Side-chain changes in a nanobody designed against a DUF1642 protein

A methionine lies on a helix among acidic side chains, with an isoleucine and an arginine close by and a short strand alongside. This patch of a DUF1642 domain-containing protein from Lactobacillaceae is the target site for the nanobody (VHH) described here. All structures and effects on binding are computed predictions, and none is measured.

Target sequence: MPDDLPVIPMAAGDEIEIAKMRGQSIIELLEPLYSTDTLKTSQSVTGVWTWAVDHSDTFARAWLLGVWRVEETGEIVKLEAEK

Starting nanobody: QVQLQESGGGVVGPGGSLRLACAFSGRTSSVSVVAWFRQTPGEERDFVAAIKWGSGRTSYGDFVEGRFTITRDNAKNTVNLQMNFLKPEDTADYYCAAGAGLRGEPSRTYWGQGTQVTVSS

Modelled complex:
């Protein structure tokens, strides 16, 4: 096992998995967190998005790799690459 | 490896409600996320809603605007989409999709065959 897999909270991995199934880009996923004309307070009150902002490099690595270790359980999640 | 069957489509008037169901079978323990999409002729599929099987975390397309609710029933291996305040622009084929993969395998996306929702004025 590579020892540099990103380690992310389960909620963060859930959001990546859902966003990739939706076909979102990482920019679309993160846009509500940084936009001044959205409901930023509702986004900023969820712990996963606070974590993602504070650990954005780790979050982005998990997104790009499509594989990560779940912090709470130690399980590895790997998504099949799309064509 | 996972089969999906949608049901609950039909014809309803504006402002009406419908409840769609997606039953999955096969290697059901491998399902990690279930989603609904919709498609009108000549258009690309639109994301409607998703639910993570384990955590229950949900996500909705912007056009839903609080009108739809996705829920799961672990015992029956089903996901439901409660659709309220339906508008004519909600008319579409609605598709269930599942992301599934056993531990150690990459997750893959499986699709159902669709159920038609028609909102006629």
């Amino acid at each position: 096992m590579p020892d540099d897999l990103p380690v992310i909270p389960m909620a963060a991995g859930d959001e990546i998995e859902i966003a990739k199934m939706r076909g979102q880009s990482i920019i679309e996923l993160l846009e509500p967190l940084y936009s001044t004309d959205t409901l930023k307070t509702s986004q900023s009150v969820t712990g996963v998005w606070t974590w993602a902002v504070d650990h954005s490099d780790t979050f982005a690595r998990a997104w790009l790799l499509g594989v990560w270790r779940v912090e709470e359980t130690g399980e590895i999640v790997k998504l099949e690459a799309e064509k | 490896q996972v089969q999906l069957q949608e049901s609950g489509g039909g014809v309803v008037g504006p402002g009406g409600s419908l409840r769609l169901a997606c039953a999955f079978s096969g290697r059901t323990s491998s399902v990690s996320v279930v989603a609904w999409f919709r498609q009108t002729p000549g258009e690309e599929r639109d994301f409607v809603a998703a639910i993570k099987w384990g955590s229950g975390r949900t996500s909705y397309g912007d056009f839903v605007e609080g009108r739809f609710t996705i829920t799961r029933d672990n015992a029956k291996n089903t996901v439901n989409l409660q659709m309220n305040f339906l508008k004519p622009e909600d008319t579409a084929d609605y598709y269930c999709a599942a992301g599934a993969g056993l531990r150690g395998e990459p997750s893959r996306t499986y699709w159902g065959q669709g159920t038609q929702v028609t909102v006629s004025s």

Residues are numbered sequentially along each chain, not by an antibody scheme. In the starting model, binder V33 and F37 rest against the target methionine, M21, and binder F47 against target R22. CDR2 faces the target's acidic D14, E15 and E17, while CDR3 runs along target K78 to E80. Each trial modifies the best design so far, called the current lead.

Trial 1 introduces V33R, S55N and S59Q, which likely make the nanobody a looser binder than the starting design. In that design, V33 of CDR1 packs against target E17 and M21, while S55 and S59 of CDR2 hydrogen-bond to target D14 and R22, respectively. The variant cannot be placed reliably, so its contacts are unknown. A long, charged arginine may fit poorly where valine meets methionine, but the three changes cannot be separated. None is kept.

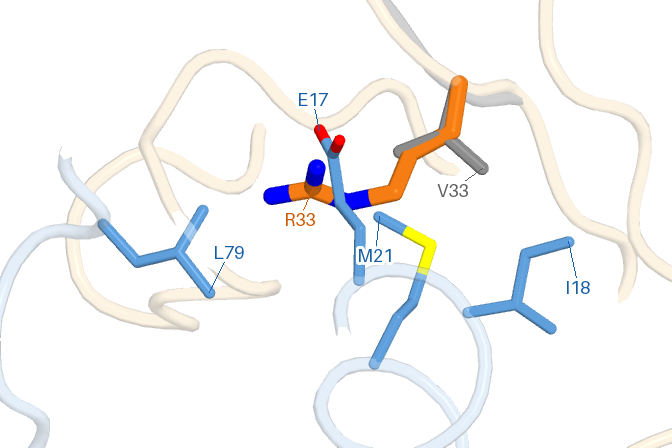
V33R overlaid on the earlier pose near target E17, I18, M21 and L79, with the old side chain gray, the new one orange and target residues blue. Here and below, any dashes link polar atoms that lie close in one sampled model; some don't hold up in repeat predictions, and the text doesn't count them.

Trial 2 combines A50G, R57V and A98K, and the computed call is far worse. In the current lead, binder A50 lies against target I18, R57 forms a salt bridge with target E15, and A98 grazes target M21. No dependable pose emerges. Plausibly the changes remove packing and a charge pair while crowding the methionine with lysine. The starting design stays.

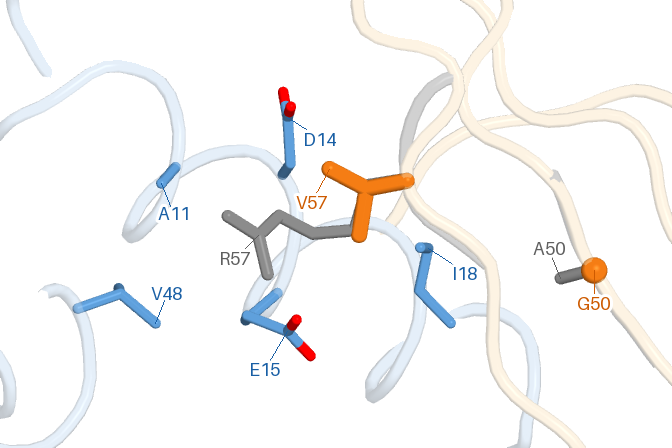
R57V and A50G overlaid on the earlier pose, with target A11, D14, E15 and I18.

Trial 3 makes the single CDR2 change K52E, and the predicted interaction is severely undermined. Binder K52 forms salt bridges with target D14 and E17 and touches I18. The variant's placement is uncertain, but glutamate would put a negative charge beside two carboxylates, so repulsion is the likely explanation. Lysine is retained.

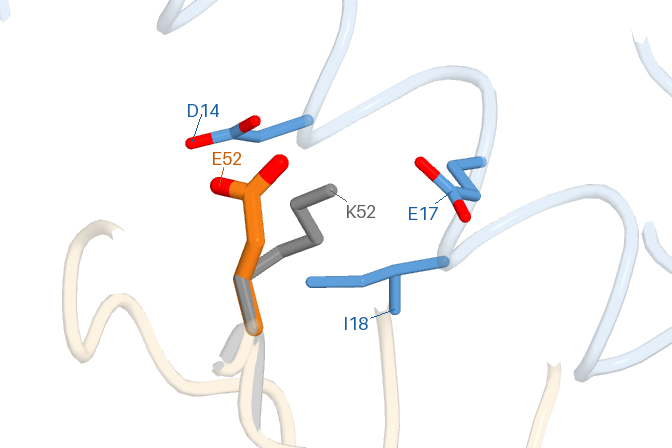
K52E overlaid on the earlier pose, with target D14, E17 and I18.

In trial 4, with S59W, G99R and S107G, predicted binding improves greatly. Binder position 59 trades a hydrogen bond to target R22 for an indole that packs against target D14 and I18 and hydrogen-bonds to E15. In CDR3, G99 only brushes target M21, whereas arginine reaches target E17, M21 and L79 and pairs with the charge of E17. Binder G107 gives up serine's contact with target L79 but keeps the backbone hydrogen bonds to K78 and E80. Nearby, binder R57 gains a salt bridge to target D14 as binder S55 loses its bond to that residue. Filling space with two large side chains probably helps, although no change is tested alone. This variant becomes the current lead.

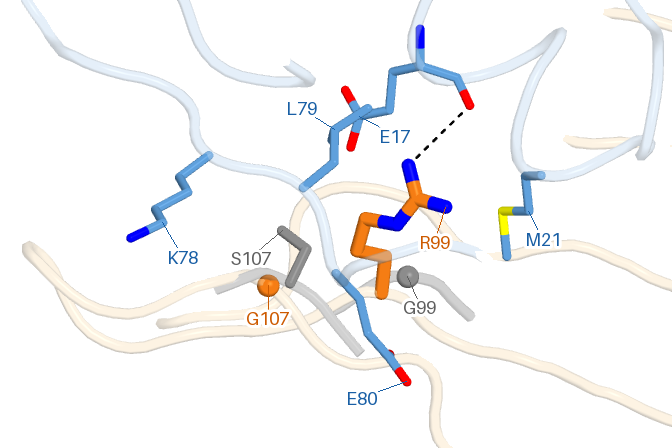
S107G and G99R, with target E17, M21, K78, L79 and E80.

Trial 5 brings K52R, A97P and P106R, which likely loosen binding relative to the current lead. Binder R52 keeps both of lysine's salt bridges, and P97 sits more fully against target M21 than alanine does. Binder position 106 exchanges packing against target K78 for a hydrogen bond to the backbone of L79. Meanwhile, binder S32 and V33 lose their contacts with target E17. Adding one proline and removing another may reshape CDR3 at a cost that outweighs the new contacts. The changes are dropped.

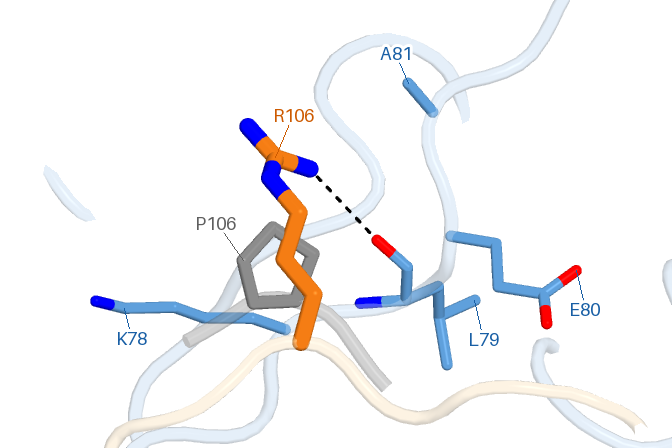
P106R, with target K78, L79, E80 and A81.

Trial 6 tests T109V alone, and the computed call is better. This CDR3 threonine makes a backbone hydrogen bond to target E80. Valine instead packs against target M21, and the neighboring binder R108 gains a salt bridge to E80. Valine has nearly the shape of threonine, with a methyl in place of the hydroxyl, which probably suits the nonpolar methionine. The change is carried forward.

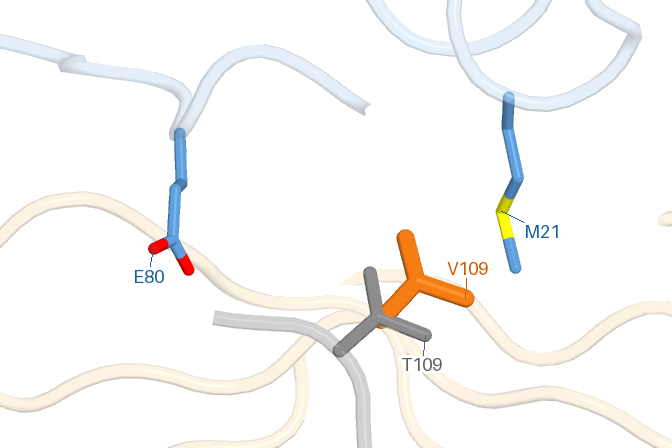
T109V, with target M21 and E80.

In trial 7, owing to W53R, R99M and G101Y, the modelled interaction is reinforced. Binder M99 gives up arginine's salt bridge to target E17 and lies against target M21 and L79. Binder Y101, replacing a glycine with no stable contact, hydrogen-bonds to E17 and packs against target V77 and L79. Position 53 has no persistent target contact before or after. Methionine and tyrosine seem to share arginine's former job, covering nonpolar surface while still giving E17 a partner, though their separate effects are unknown. All three changes enter the current lead.

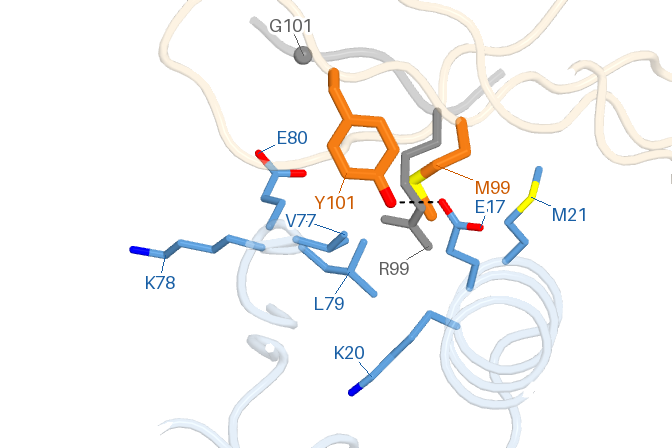
R99M and G101Y, with target E17, M21, V77 and L79.

Trial 8 introduces K52R, L102A and G107F, which likely make a much looser binder. In the current lead, K52 bridges target D14 and E17, G107 pairs with the target backbone, and L102 has no lasting contact. The variant has no trustworthy pose. One possibility is that a phenyl ring at 107 obstructs the close approach of the two backbones. The current lead stands.

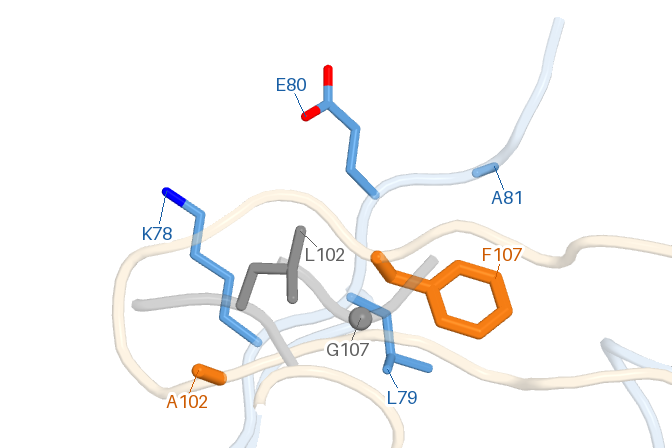
G107F and L102A, with target K78, L79, E80 and A81.

Trial 9 combines Y101H, G107I and V109T, and the predicted result is worse. Binder H101 still reaches target E17 and V77, but the smaller ring misses L79. Binder I107 adds packing against E17 and V77 yet keeps only the K78 side of the backbone pairing, and T109 merely skims target M21. Binder S32 and K52 also lose their polar links to E17. Thinner nonpolar cover and frayed backbone pairing could both contribute. Nothing is carried forward.

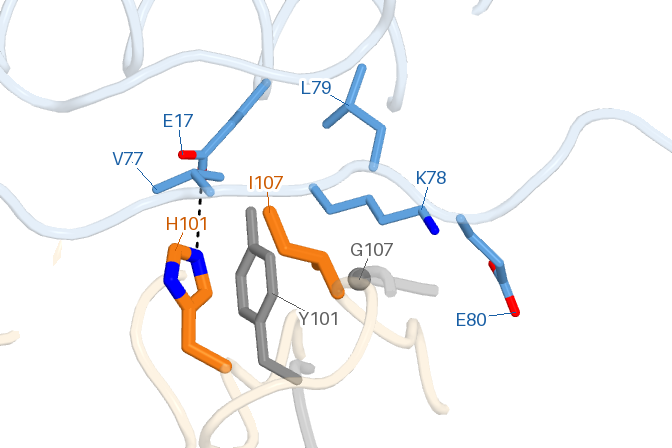
G107I and Y101H, with target E17, V77, K78, L79 and E80.

In trial 10, S32Q, K52I and G107L are predicted to undermine the interaction severely. The replaced binder residues supply, in order, a hydrogen bond to target E17, salt bridges to target D14 and E17, and the backbone pairing. The new contacts cannot be assigned reliably. Isoleucine cannot replace lysine's charge, which fits the reading of trial 3, but the other changes may also matter. The variant is set aside.

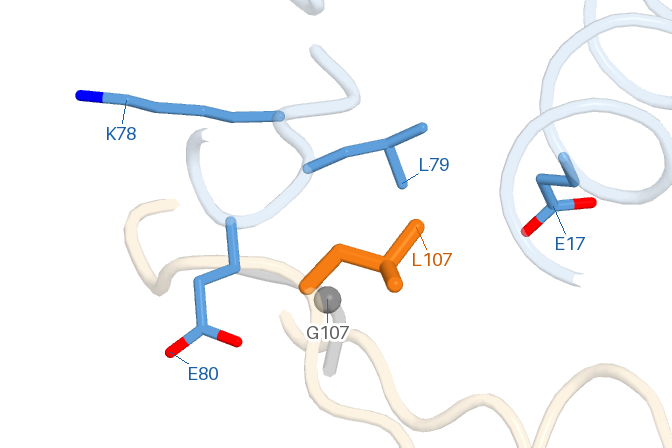
G107L overlaid on the earlier pose, with target E17, K78, L79 and E80.

In trial 11, with R108H, predicted binding holds steady. The CDR3 arginine packs against target E80 and forms a salt bridge with it, while histidine keeps the packing and offers a hydrogen bond. A polar partner therefore appears sufficient here, even without the charge pair. The current lead keeps R108.

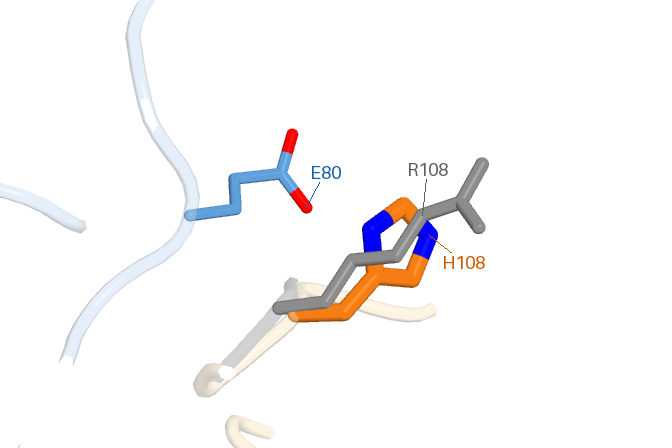
R108H, with target E80.

Trial 12 makes A35F, M99L and G107D, likely giving a far looser binder. Binder F35 in CDR1 packs against target I18 and M21, where alanine hardly reaches M21. However, binder L99 contacts target E17 in place of M21 and L79, and D107 loses the backbone bonds to target K78 and E80. Binder V33 also parts from M21, although W111 gains contact with it. Aspartate may be repelled by E80, and the added ring may displace its neighbors. None of the changes is kept.

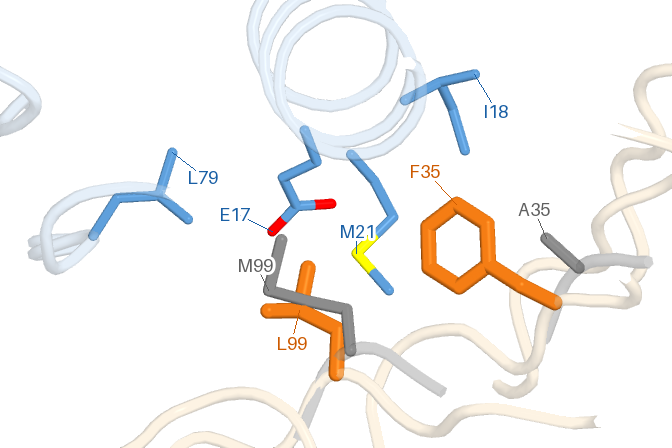
M99L and A35F, with target E17, I18, M21 and L79.

Trial 13 tests A50L, W59Y and P106Y, and the computed call is far worse. In the current lead, A50 sits just at the edge of target I18, W59 covers that residue, and P106 lies along target K78 to E80. With no reliable pose, the cause is uncertain. Leucine might crowd the ring at 59, and removing proline might let CDR3 flex. The current lead is unchanged.

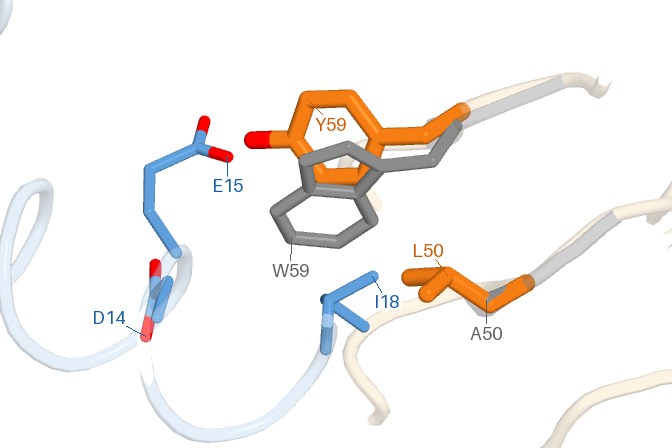
W59Y and A50L overlaid on the earlier pose, with target D14, E15 and I18.

In trial 14, due to K52G, P106T and G107P, the predicted interaction is greatly undermined. The variant cannot be positioned with confidence, but glycine at 52 has no means of forming salt bridges with target D14 and E17. Proline at 107 lacks the amide hydrogen that glycine can donate when pairing with the backbone of target K78 and E80. Either loss could be costly, and the changes are discarded.

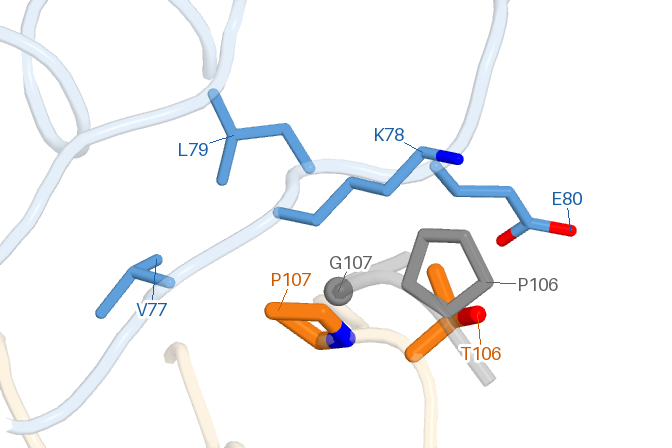
G107P and P106T overlaid on the earlier pose, with target V77, K78, L79 and E80.

In trial 15, with W59S, M99L and G107Y, binding is expected to weaken sharply. The changes affect the binder's indole against target D14 and I18, its methionine against target M21 and L79, and its glycine beside the strand. No dependable model shows what replaces these contacts. Too little bulk at 59 and too much at 107 is a plausible reading. The current lead remains.

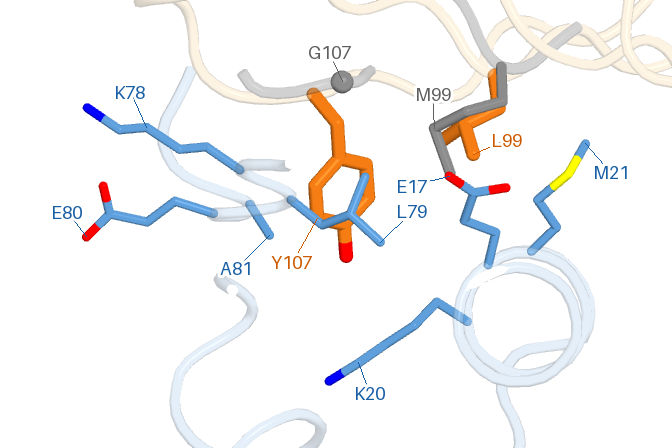
G107Y and M99L, with target E17, M21, K78, L79 and E80.

Trial 16 introduces R57V, W59R and R108K, which likely make the nanobody a much looser binder. Binder V57 loses arginine's salt bridges to target D14 and E15 and its hydrogen bond to the backbone of A11. Binder R59 pairs with E15 and still touches target I18 but no longer covers D14, and K108 contacts target E80 without a salt bridge. Since trial 11 suggests that this last bridge is dispensable, the CDR2 changes are the likelier cause. They are dropped, along with R108K.

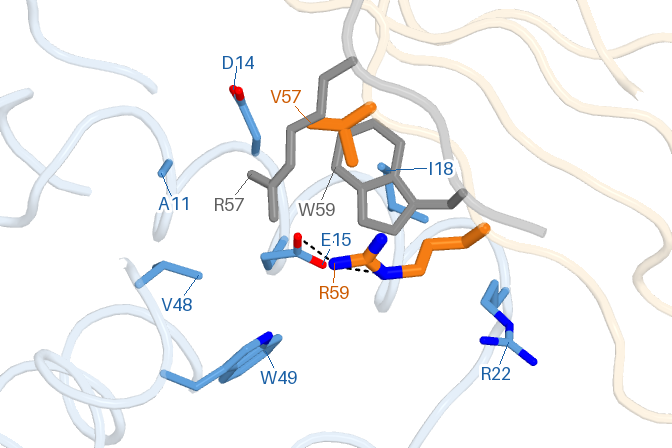
W59R and R57V, with target A11, D14, E15 and I18.

The best design overall is the one from trial 7. It carries W53R, S59W, G99M, G101Y, S107G and T109V, and is predicted to bind far better than the starting nanobody.

Final nanobody: QVQLQESGGGVVGPGGSLRLACAFSGRTSSVSVVAWFRQTPGEERDFVAAIKRGSGRTWYGDFVEGRFTITRDNAKNTVNLQMNFLKPEDTADYYCAAMAYLRGEPGRVYWGQGTQVTVSS

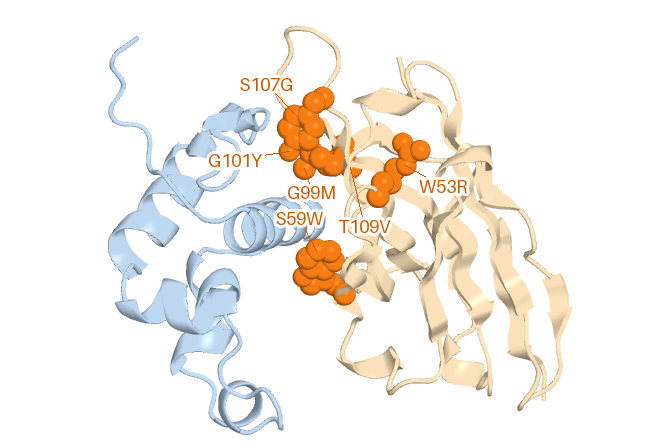
The final complex, with the target pale blue, the binder pale orange and side chains that differ from the start as orange spheres.

Against this target, the predictions favor positive charge facing the acidic helix, nonpolar cover around the methionine, and close backbone pairing along the strand. Binder K52 and R57 supply the charge for target D14, E15 and E17, with a large aromatic, W59, over target I18. Binder V33, F37, M99 and V109 surround target M21, and the benefit of valine over threonine at 109 is seen in isolation. Binder Y101 links target E17 to V77 and L79, while P106 and G107 lie along target K78 to E80. Position 108 accepts either arginine or histidine.

The predictions most directly disfavor an acidic residue at binder position 52. They also argue against removing the charge at 52 or 57, replacing W59, substituting leucine for M99, or putting a bulky, acidic or proline residue at 107, although each of these is seen only in combination with other changes.